Nanobody design against the nucleoid-associated protein E3V55_01005

The target was the bacterial nucleoid-associated protein E3V55_01005: MKFDIDNILQQAQKMQSQLEKVQKELEEVEVEGSAGGGMVTVKVNGKQELTAIKIEPEVLSEDVEMLEDLVLAAINQAISRSKQSAEEHMQKVTGGLMGNLPGGMKMPFPGS

The starting nanobody, numbered sequentially along its chain, was: EVQLVESGGGLVQAGGSLRLSCVASGITVETARLAWYRQPPGNERDWVATIGRKSVLYADSVKGRFTVSRDNAKNTLYLQMNSLEPEDTATYYCWDLVRDIWGQGTLVTVSS

Predicted starting complex, target first:
């Protein structure tokens, strides 16, 4: 029995194209985390890369450990939301495609 | 393995009080970076308080009514909630900011 190498190659090329599309889409995703009622706000893209931080001046009257805690909280929230947004984007892109793939292949998520 | 376990939730009438507990294992409450969050029904998690080395920072909505304390001997973080309002109805979570670990939550229902 001979395997059809051309069909396997076509499926691999289609998968590679979809992965590139997903990576580009995730770069355009932006999510936000915040702490202290908005005193610290962090933006993260869908690849879990921090793109911005904003610190309200009122928090500077607190000790440095409190600022560090608020920054950590905002970053962790932003990263958590980025992971969820990336998962949702993978579901949207792969929902119809996964039904056509042999063996139910899953698209990799960036990060983690 | 790090675990956080919240307890002390329940049904209380407006104007009443509750004390929530967050018992930690695998970390030391005295040195851990911890926060209280709450999730009102059908809403996102809201920040309640962050416990710093020297002080506690509270959300404006709970300031003056809620008090955070530690019992290092019991490895427990407390949230004393006074003058409860129906808007305080939520599942309350203890959160380790550094490890991004949440407890399972404890439900507080405040009736009018």
């Amino acid at each position: 029995m001979k395997f059809d190498i051309d069909n396997i190659l076509q499926q691999a090329q289609k998968m590679q194209s979809q992965l590139e599309k997903v990576q580009k889409e995730l770069e355009e995703v932006e999510v936000e985390g915040s702490a202290g009622g908005g005193m610290v706000t962090v933006k993260v893209n869908g690849k879990q890369e921090l793109t911005a931080i904003k610190i309200e001046p009122e928090v500077l009257s607190e000790d440095v450990e409190m600022l560090e805690d608020l920054v950590l909280a905002a970053i962790n929230q932003a990263i958590s939301r980025s992971k969820q947004s990336a998962e949702e984007h993978m579901q949207k892109v792969t929902g119809g495609l996964m039904g056509n793939l042999p063996g139910g292949m899953k698209m990799p998520f960036p990060g983690s | 393995e790090v675990q956080l376990v919240e307890s002390g939730g329940g049904l209380v009438q407006a104007g009443g009080s509750l004390r929530l507990s967050c018992v930690a294992s695998g970390i030391t409450v005295e040195t851990a970076r911890l926060a209280w969050y709450r999730q009102p029904p059908g809403n996102e998690r809201d920040w309640v308080a962050t416990i710093g080395r020297k002080s506690v920072l509270y959300a404006d909505s709970v300031k003056g009514r809620f008090t955070v304390s530690r019992d290092n001997a019991k490895n427990t973080l407390y949230l004393q909630m006074n003058s409860l309002e129906p808007e305080d109805t939520a599942t309350y979570y203890c959160w380790d900011l550094v490890r991004d670990i949440w407890g399972q939550g404890t439900l507080v229902t405040v009736s009018s």

All structures and binding effects described here were computed, and none was measured.

The first trial changed the binder's glycine 52 to histidine. If tested, this variant would be expected to fall behind the parent sequence. Gly52, in CDR2, had grazed the target's Met66 and Asp69, and with histidine there the complex could not be modelled reliably. Glycine has no side chain, so a ring may have had too little room this close to the target helix.

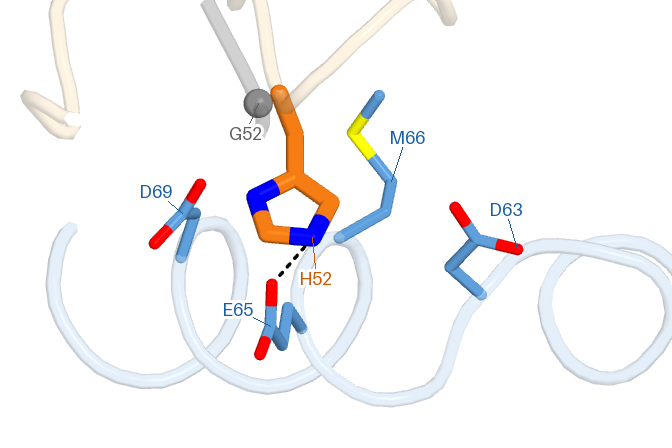
Glycine 52 to histidine near the target's Glu65, Met66 and Asp69, with the old residue in gray, the new one in orange and target residues in blue. These views use one predicted model apiece and draw its polar contacts as dashes; the text follows the consensus of the predictions, so the two can differ.

The second trial changed isoleucine 51 to serine, serine 55 to glycine and leucine 57 to arginine, all in CDR2. This variant was predicted to be a weaker binder than the parent sequence and had no dependable docked position. Leu57 had rested against the target's Met39, Met66 and Leu70, a hydrophobic patch unlikely to suit a charge. The other two positions had made only marginal contact, but no mutation could be blamed individually.

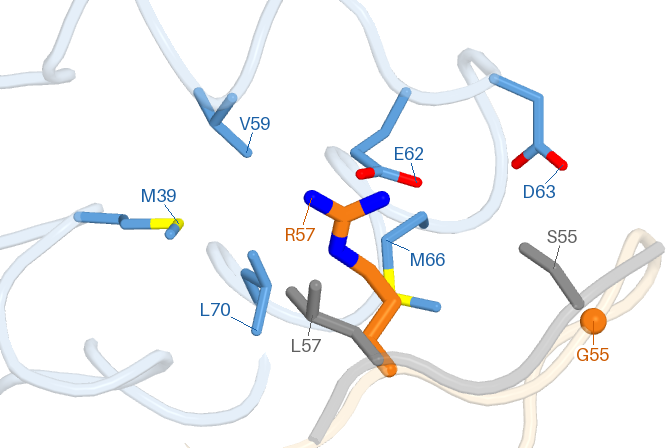
Leucine 57 to arginine and serine 55 to glycine, laid onto the parent's pose near the target's Met39, Asp63, Met66 and Leu70.

In the third trial, computed scoring placed arginine 33 to leucine about level with the parent sequence, which was retained. Arg33, in CDR1, had formed salt bridges with the target's Glu68 and Asp69, whereas leucine simply lay against Asp69. The binder shifted, and its Arg53 exchanged a salt bridge with the target's Glu65 for one with Glu68 and added backbone hydrogen bonds, perhaps offsetting the loss.

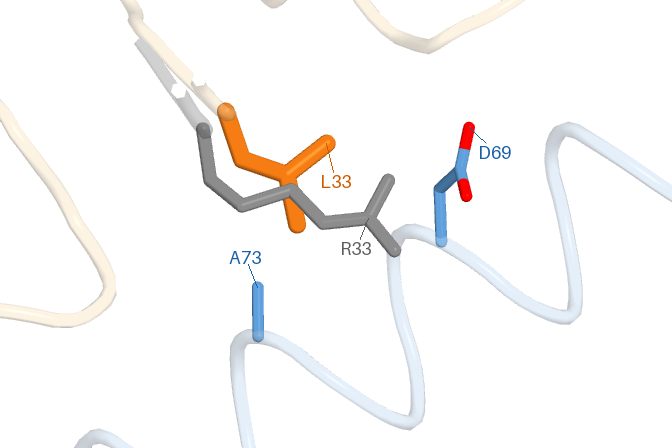
Arginine 33 to leucine near the target's Asp69 and Ala73, with the old binder laid onto the new pose.

The fourth trial changed valine 98 to leucine in CDR3, and predicted binding stayed about level. Valine had only brushed the target's Leu72 and Asn76, while the longer leucine settled against Leu72. The binder's Arg33 lost its salt bridge to the target's Glu68, which may have cancelled the gain. The mutation was not kept.

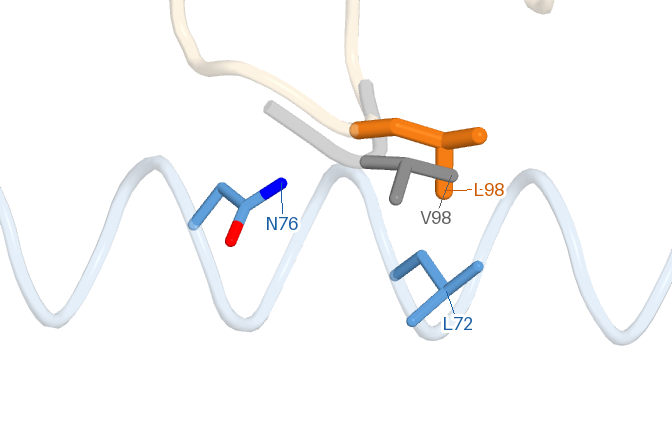
Valine 98 to leucine beside the target's Leu72 and Asn76.

The fifth trial tried valine 56 to threonine in CDR2, and binding roughly held steady in the model. These similarly shaped side chains both skimmed the target's Met66, and the added hydroxyl found no partner. The parent sequence kept valine.

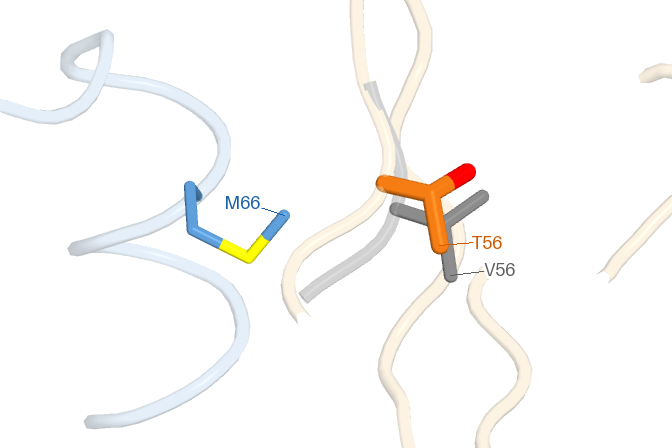
Valine 56 to threonine beside the target's Met66.

The sixth trial changed serine 55 to aspartate, which would be expected to trail the parent sequence if tested. Ser55 had sat at the edge of the target's Glu62, Asp63 and Met66, and the variant could not be placed with confidence. Serine's small, neutral side chain probably suited this acidic loop, where another carboxylate risked repulsion.

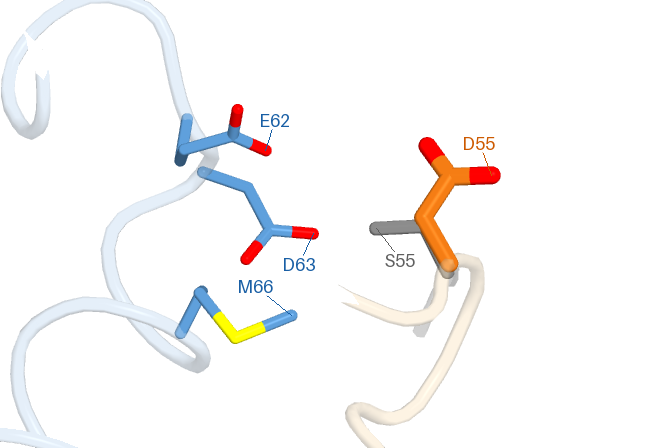
Serine 55 to aspartate near the target's Glu62, Asp63 and Met66.

The seventh trial combined arginine 33 to proline, glycine 52 to alanine and leucine 97 to lysine. The variant was a weaker predicted binder than the parent sequence, with no trustworthy model of its complex. It removed Arg33's salt bridges, added bulk at position 52 and put a charge in CDR3 where Leu97 had leaned on the target's Asp69 and Ala73. Any of these could have contributed.

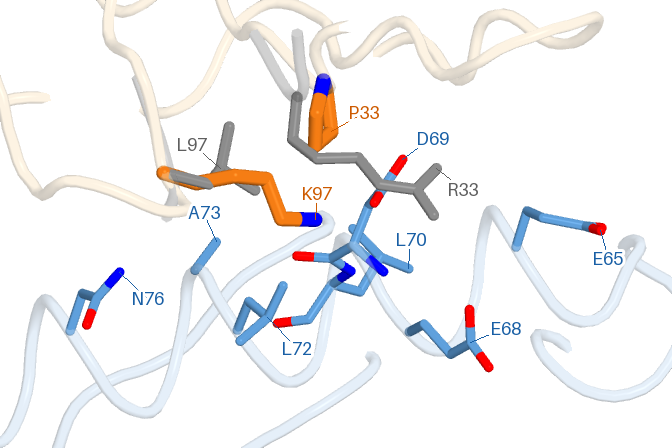
Leucine 97 to lysine and arginine 33 to proline, laid onto the parent's pose near the target's Glu68, Asp69 and Ala73.

In the eighth trial, scoring of the modelled variant put serine 55 to proline below the parent sequence. Again no reliable binding position emerged. Proline is uncharged, so repulsion could not explain every setback at this position. More likely, the loop depended on serine's hydroxyl or on a backbone shape that serine allowed.

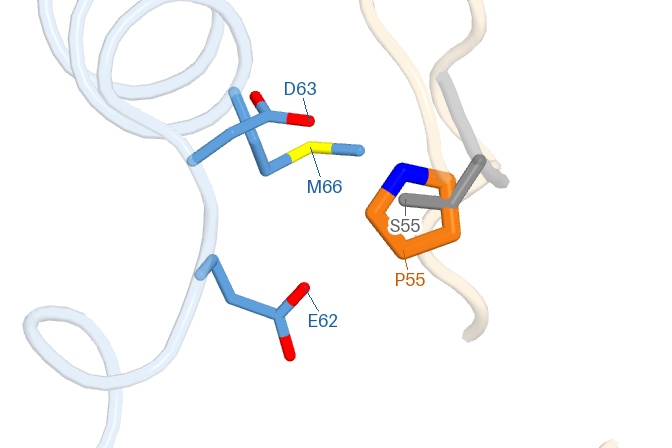
Serine 55 to proline, laid onto the parent's pose near the target's Glu62, Asp63 and Met66.

The ninth trial changed valine 56 to phenylalanine, and computed binding was essentially unchanged. Even the large ring only skimmed the target's Met66, suggesting that this side chain pointed mostly away from the interface. The binder's Ser55 gained a hydrogen bond to the target's Asp63, while Arg33 lost its salt bridge to Glu68. The starting design remained the parent sequence.

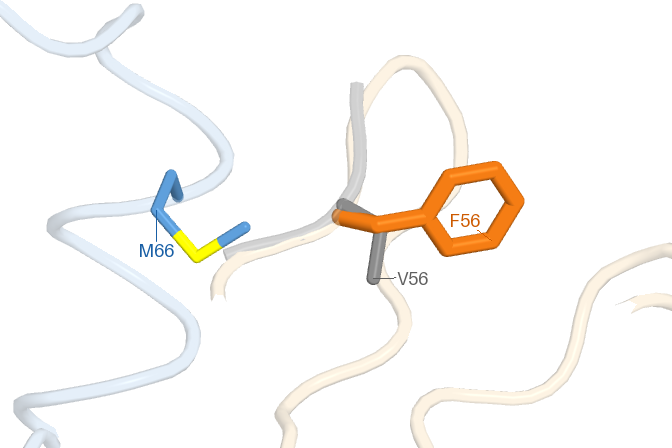
Valine 56 to phenylalanine beside the target's Met66.

The tenth trial tried leucine 97 to threonine, and predicted binding rose sharply. Leucine had contacted the target's Asp69 and Ala73 and made a backbone hydrogen bond to Asn76, whereas threonine kept only the Ala73 contact. The salt bridges also rearranged: the binder's Arg53 moved from the target's Glu65 to Glu68, which Arg33 released, and the binder's Lys54 took up Glu65. Replacing leucine may have let the nanobody seat better along the acidic helix. This variant became the parent sequence.

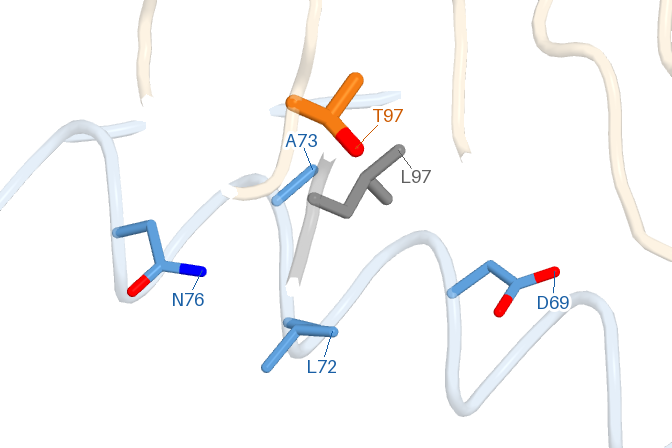
Leucine 97 to threonine near the target's Asp69, Leu72, Ala73 and Asn76.

The eleventh trial changed arginine 53 to lysine in CDR2, a variant expected to come out about even with the parent sequence in a test. Arginine had lain against the target's Glu65 and formed salt bridges with Glu68 and Asp69. Lysine made only a backbone hydrogen bond to Asp69, and the binder's Ser55 lost its bond to the target's Asp63. The contacts did not explain the even result, though lysine preserved the positive charge. Arginine stayed.

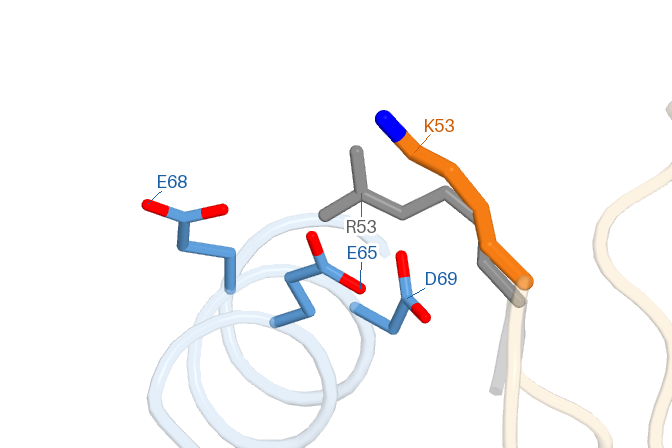
Arginine 53 to lysine near the target's Glu65, Glu68 and Asp69.

The twelfth trial changed aspartate 100 to glutamate in CDR3, giving a weaker predicted binder than the parent sequence. Aspartate had nestled against the target's Ser80 and hydrogen-bonded to it. Glutamate kept that bond and reached the backbone of the target's Gln77, but the binder's Trp95 lost contact with Ala73 and Gln77, and Arg53 with Glu68. The longer side chain may have nudged the binder out of place.

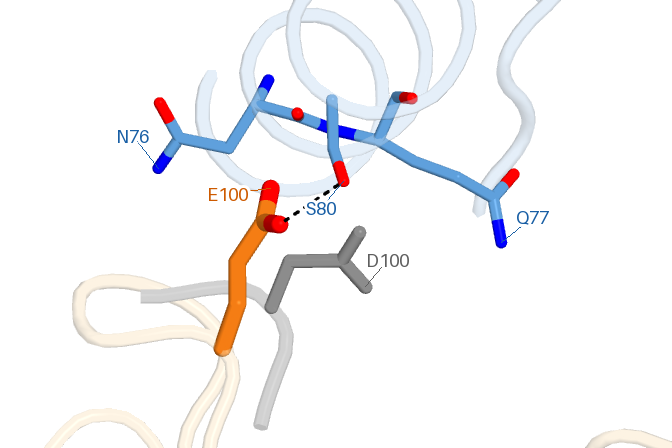
Aspartate 100 to glutamate near the target's Asn76, Gln77 and Ser80.

The thirteenth trial combined arginine 53 to tyrosine, threonine 97 to isoleucine and valine 98 to serine. Computed scoring placed it far below the parent sequence, and its position on the target was uncertain. Tyrosine removed a charge facing the target's Glu68 and Asp69, isoleucine restored hydrophobic bulk near Ala73, and serine replaced a residue whose backbone had bonded to Asn76. Their effects could not be separated.

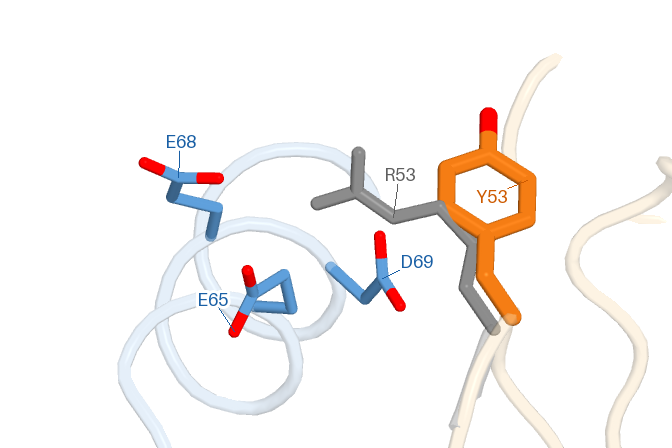
Arginine 53 to tyrosine, laid onto the parent's pose near the target's Glu65, Glu68 and Asp69.

The fourteenth trial changed aspartate 100 to histidine, and predicted binding dropped. Histidine kept both the close contact and the hydrogen bond with the target's Ser80. The binder's Arg53 replaced Lys54 as the salt-bridge partner of the target's Glu65, and the backbone of the binder's Thr97 bonded to Asn76. These changes did not clearly explain the drop, but both larger residues had now fared worse than aspartate.

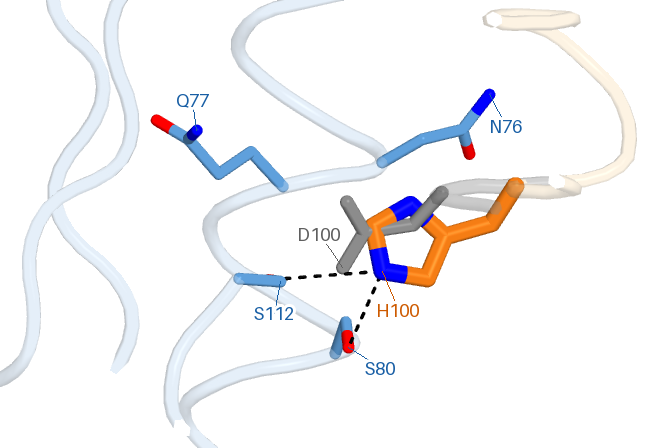
Aspartate 100 to histidine near the target's Asn76, Gln77 and Ser80.

The fifteenth trial tried glycine 52 to lysine, leucine 57 to isoleucine and aspartate 100 to asparagine. Predicted binding fell steeply, and no credible complex emerged. The mutations reshaped the side chain lying on the target's Met39, Glu62 and Met66, removed a charge near Ser80, and again filled position 52. Crowding there would fit the earlier trials, although this one did not isolate it.

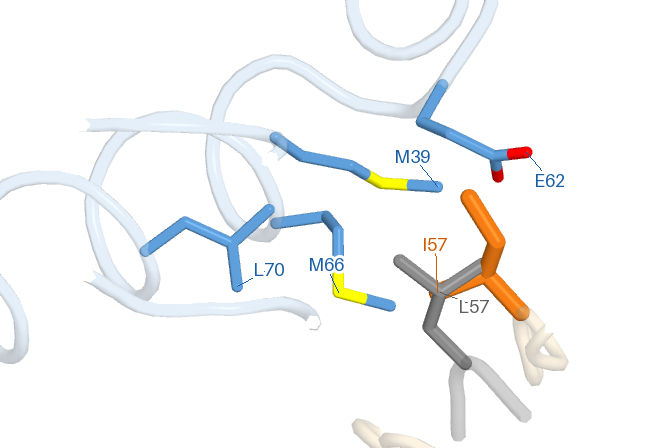
Leucine 57 to isoleucine near the target's Met39, Glu62, Met66 and Leu70.

The sixteenth trial changed valine 56 to isoleucine, which would be expected to beat the parent sequence if tested. Like valine, threonine and phenylalanine, isoleucine made only glancing contact with the target's Met66, so the contacts did not account for the gain. The mutation was carried forward alongside Thr97.

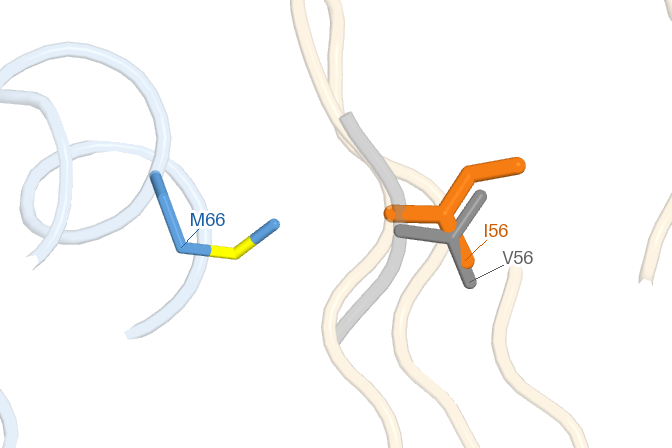
Valine 56 to isoleucine beside the target's Met66.

The seventeenth trial combined arginine 33 to isoleucine, threonine 97 to glutamate and valine 98 to phenylalanine. The variant was predicted to be a stronger binder than the parent sequence, and all three mutations were kept. Ile33 gave up the salt bridge to the target's Asp69 and the contact with Leu72, lying instead against Asp69 and Ala73. Glu97 left the target's Ala73 for Ala35, hydrogen-bonding to the backbone of Gly36 and, through its own backbone, to Gln77. Phe98 traded a backbone bond to the target's Asn76 for a broad contact with Leu72, Ala73 and Asn76.

Elsewhere, the binder's Asp100 gained a salt bridge to the target's Arg81, its Thr50 moved from Met66 and Leu70 to Gly36, and its Trp95 left Ala73. Nonpolar cover of the helix and new polar anchors plausibly worked together, but no single mutation could be credited.

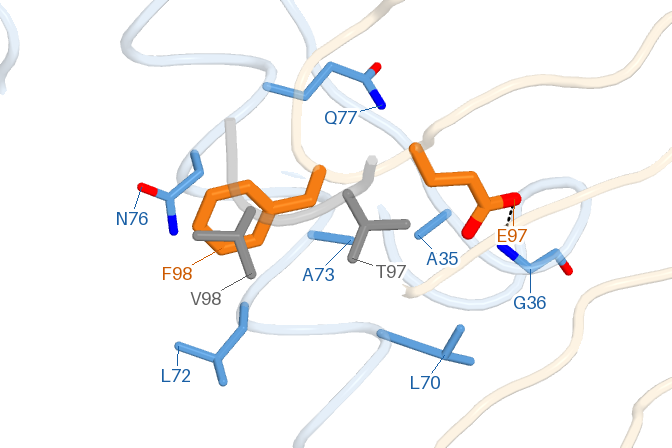
Threonine 97 to glutamate and valine 98 to phenylalanine near the target's Ala35, Gly36, Leu72, Ala73, Asn76 and Gln77.

This variant was the best overall, with a confidently modelled interface and far better predicted binding than the starting design. It carried Ile33, Ile56, Glu97 and Phe98: EVQLVESGGGLVQAGGSLRLSCVASGITVETAILAWYRQPPGNERDWVATIGRKSILYADSVKGRFTVSRDNAKNTLYLQMNSLEPEDTATYYCWDEFRDIWGQGTLVTVSS

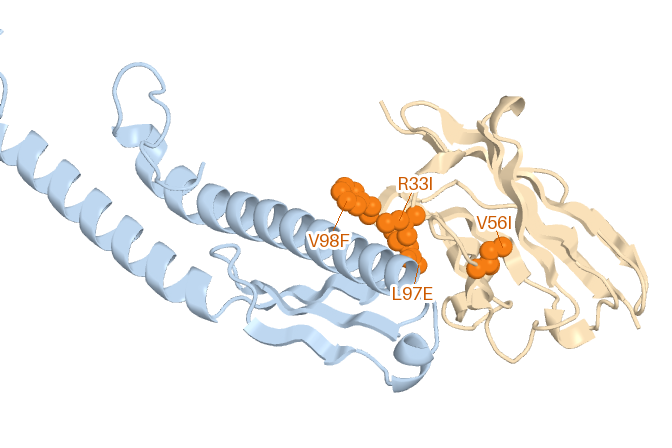
The final complex, with the target in pale blue, the binder in pale orange and the side chains that differ from the start as orange spheres.

The predictions favored a binder that followed the changing chemistry of the target helix. At its acidic end, positive side chains at binder positions 53 and 54 met Glu65, Glu68 and Asp69, while the binder's Ser55 bonded to the target's Asp63 and its Leu57 covered Glu62 and Met66. Further along, the target's Leu72 and Ala73 accepted nonpolar cover from binder positions 33 and 98, and the binder's Trp95 and short, acidic Asp100 met Gln77 and Arg81. The target's Ala35 to Gly37 stretch held the binder's Trp47, Thr50 and Glu97. Position 97 did best with polar threonine or, in combination, glutamate, and the peripheral position 56 with isoleucine.

The predictions argued against adding a side chain at binder position 52, putting aspartate or proline at 55, or enlarging Asp100. Less certainly, since these mutations came only in groups, they also disfavored replacing Leu57 or removing the positive charge at 53.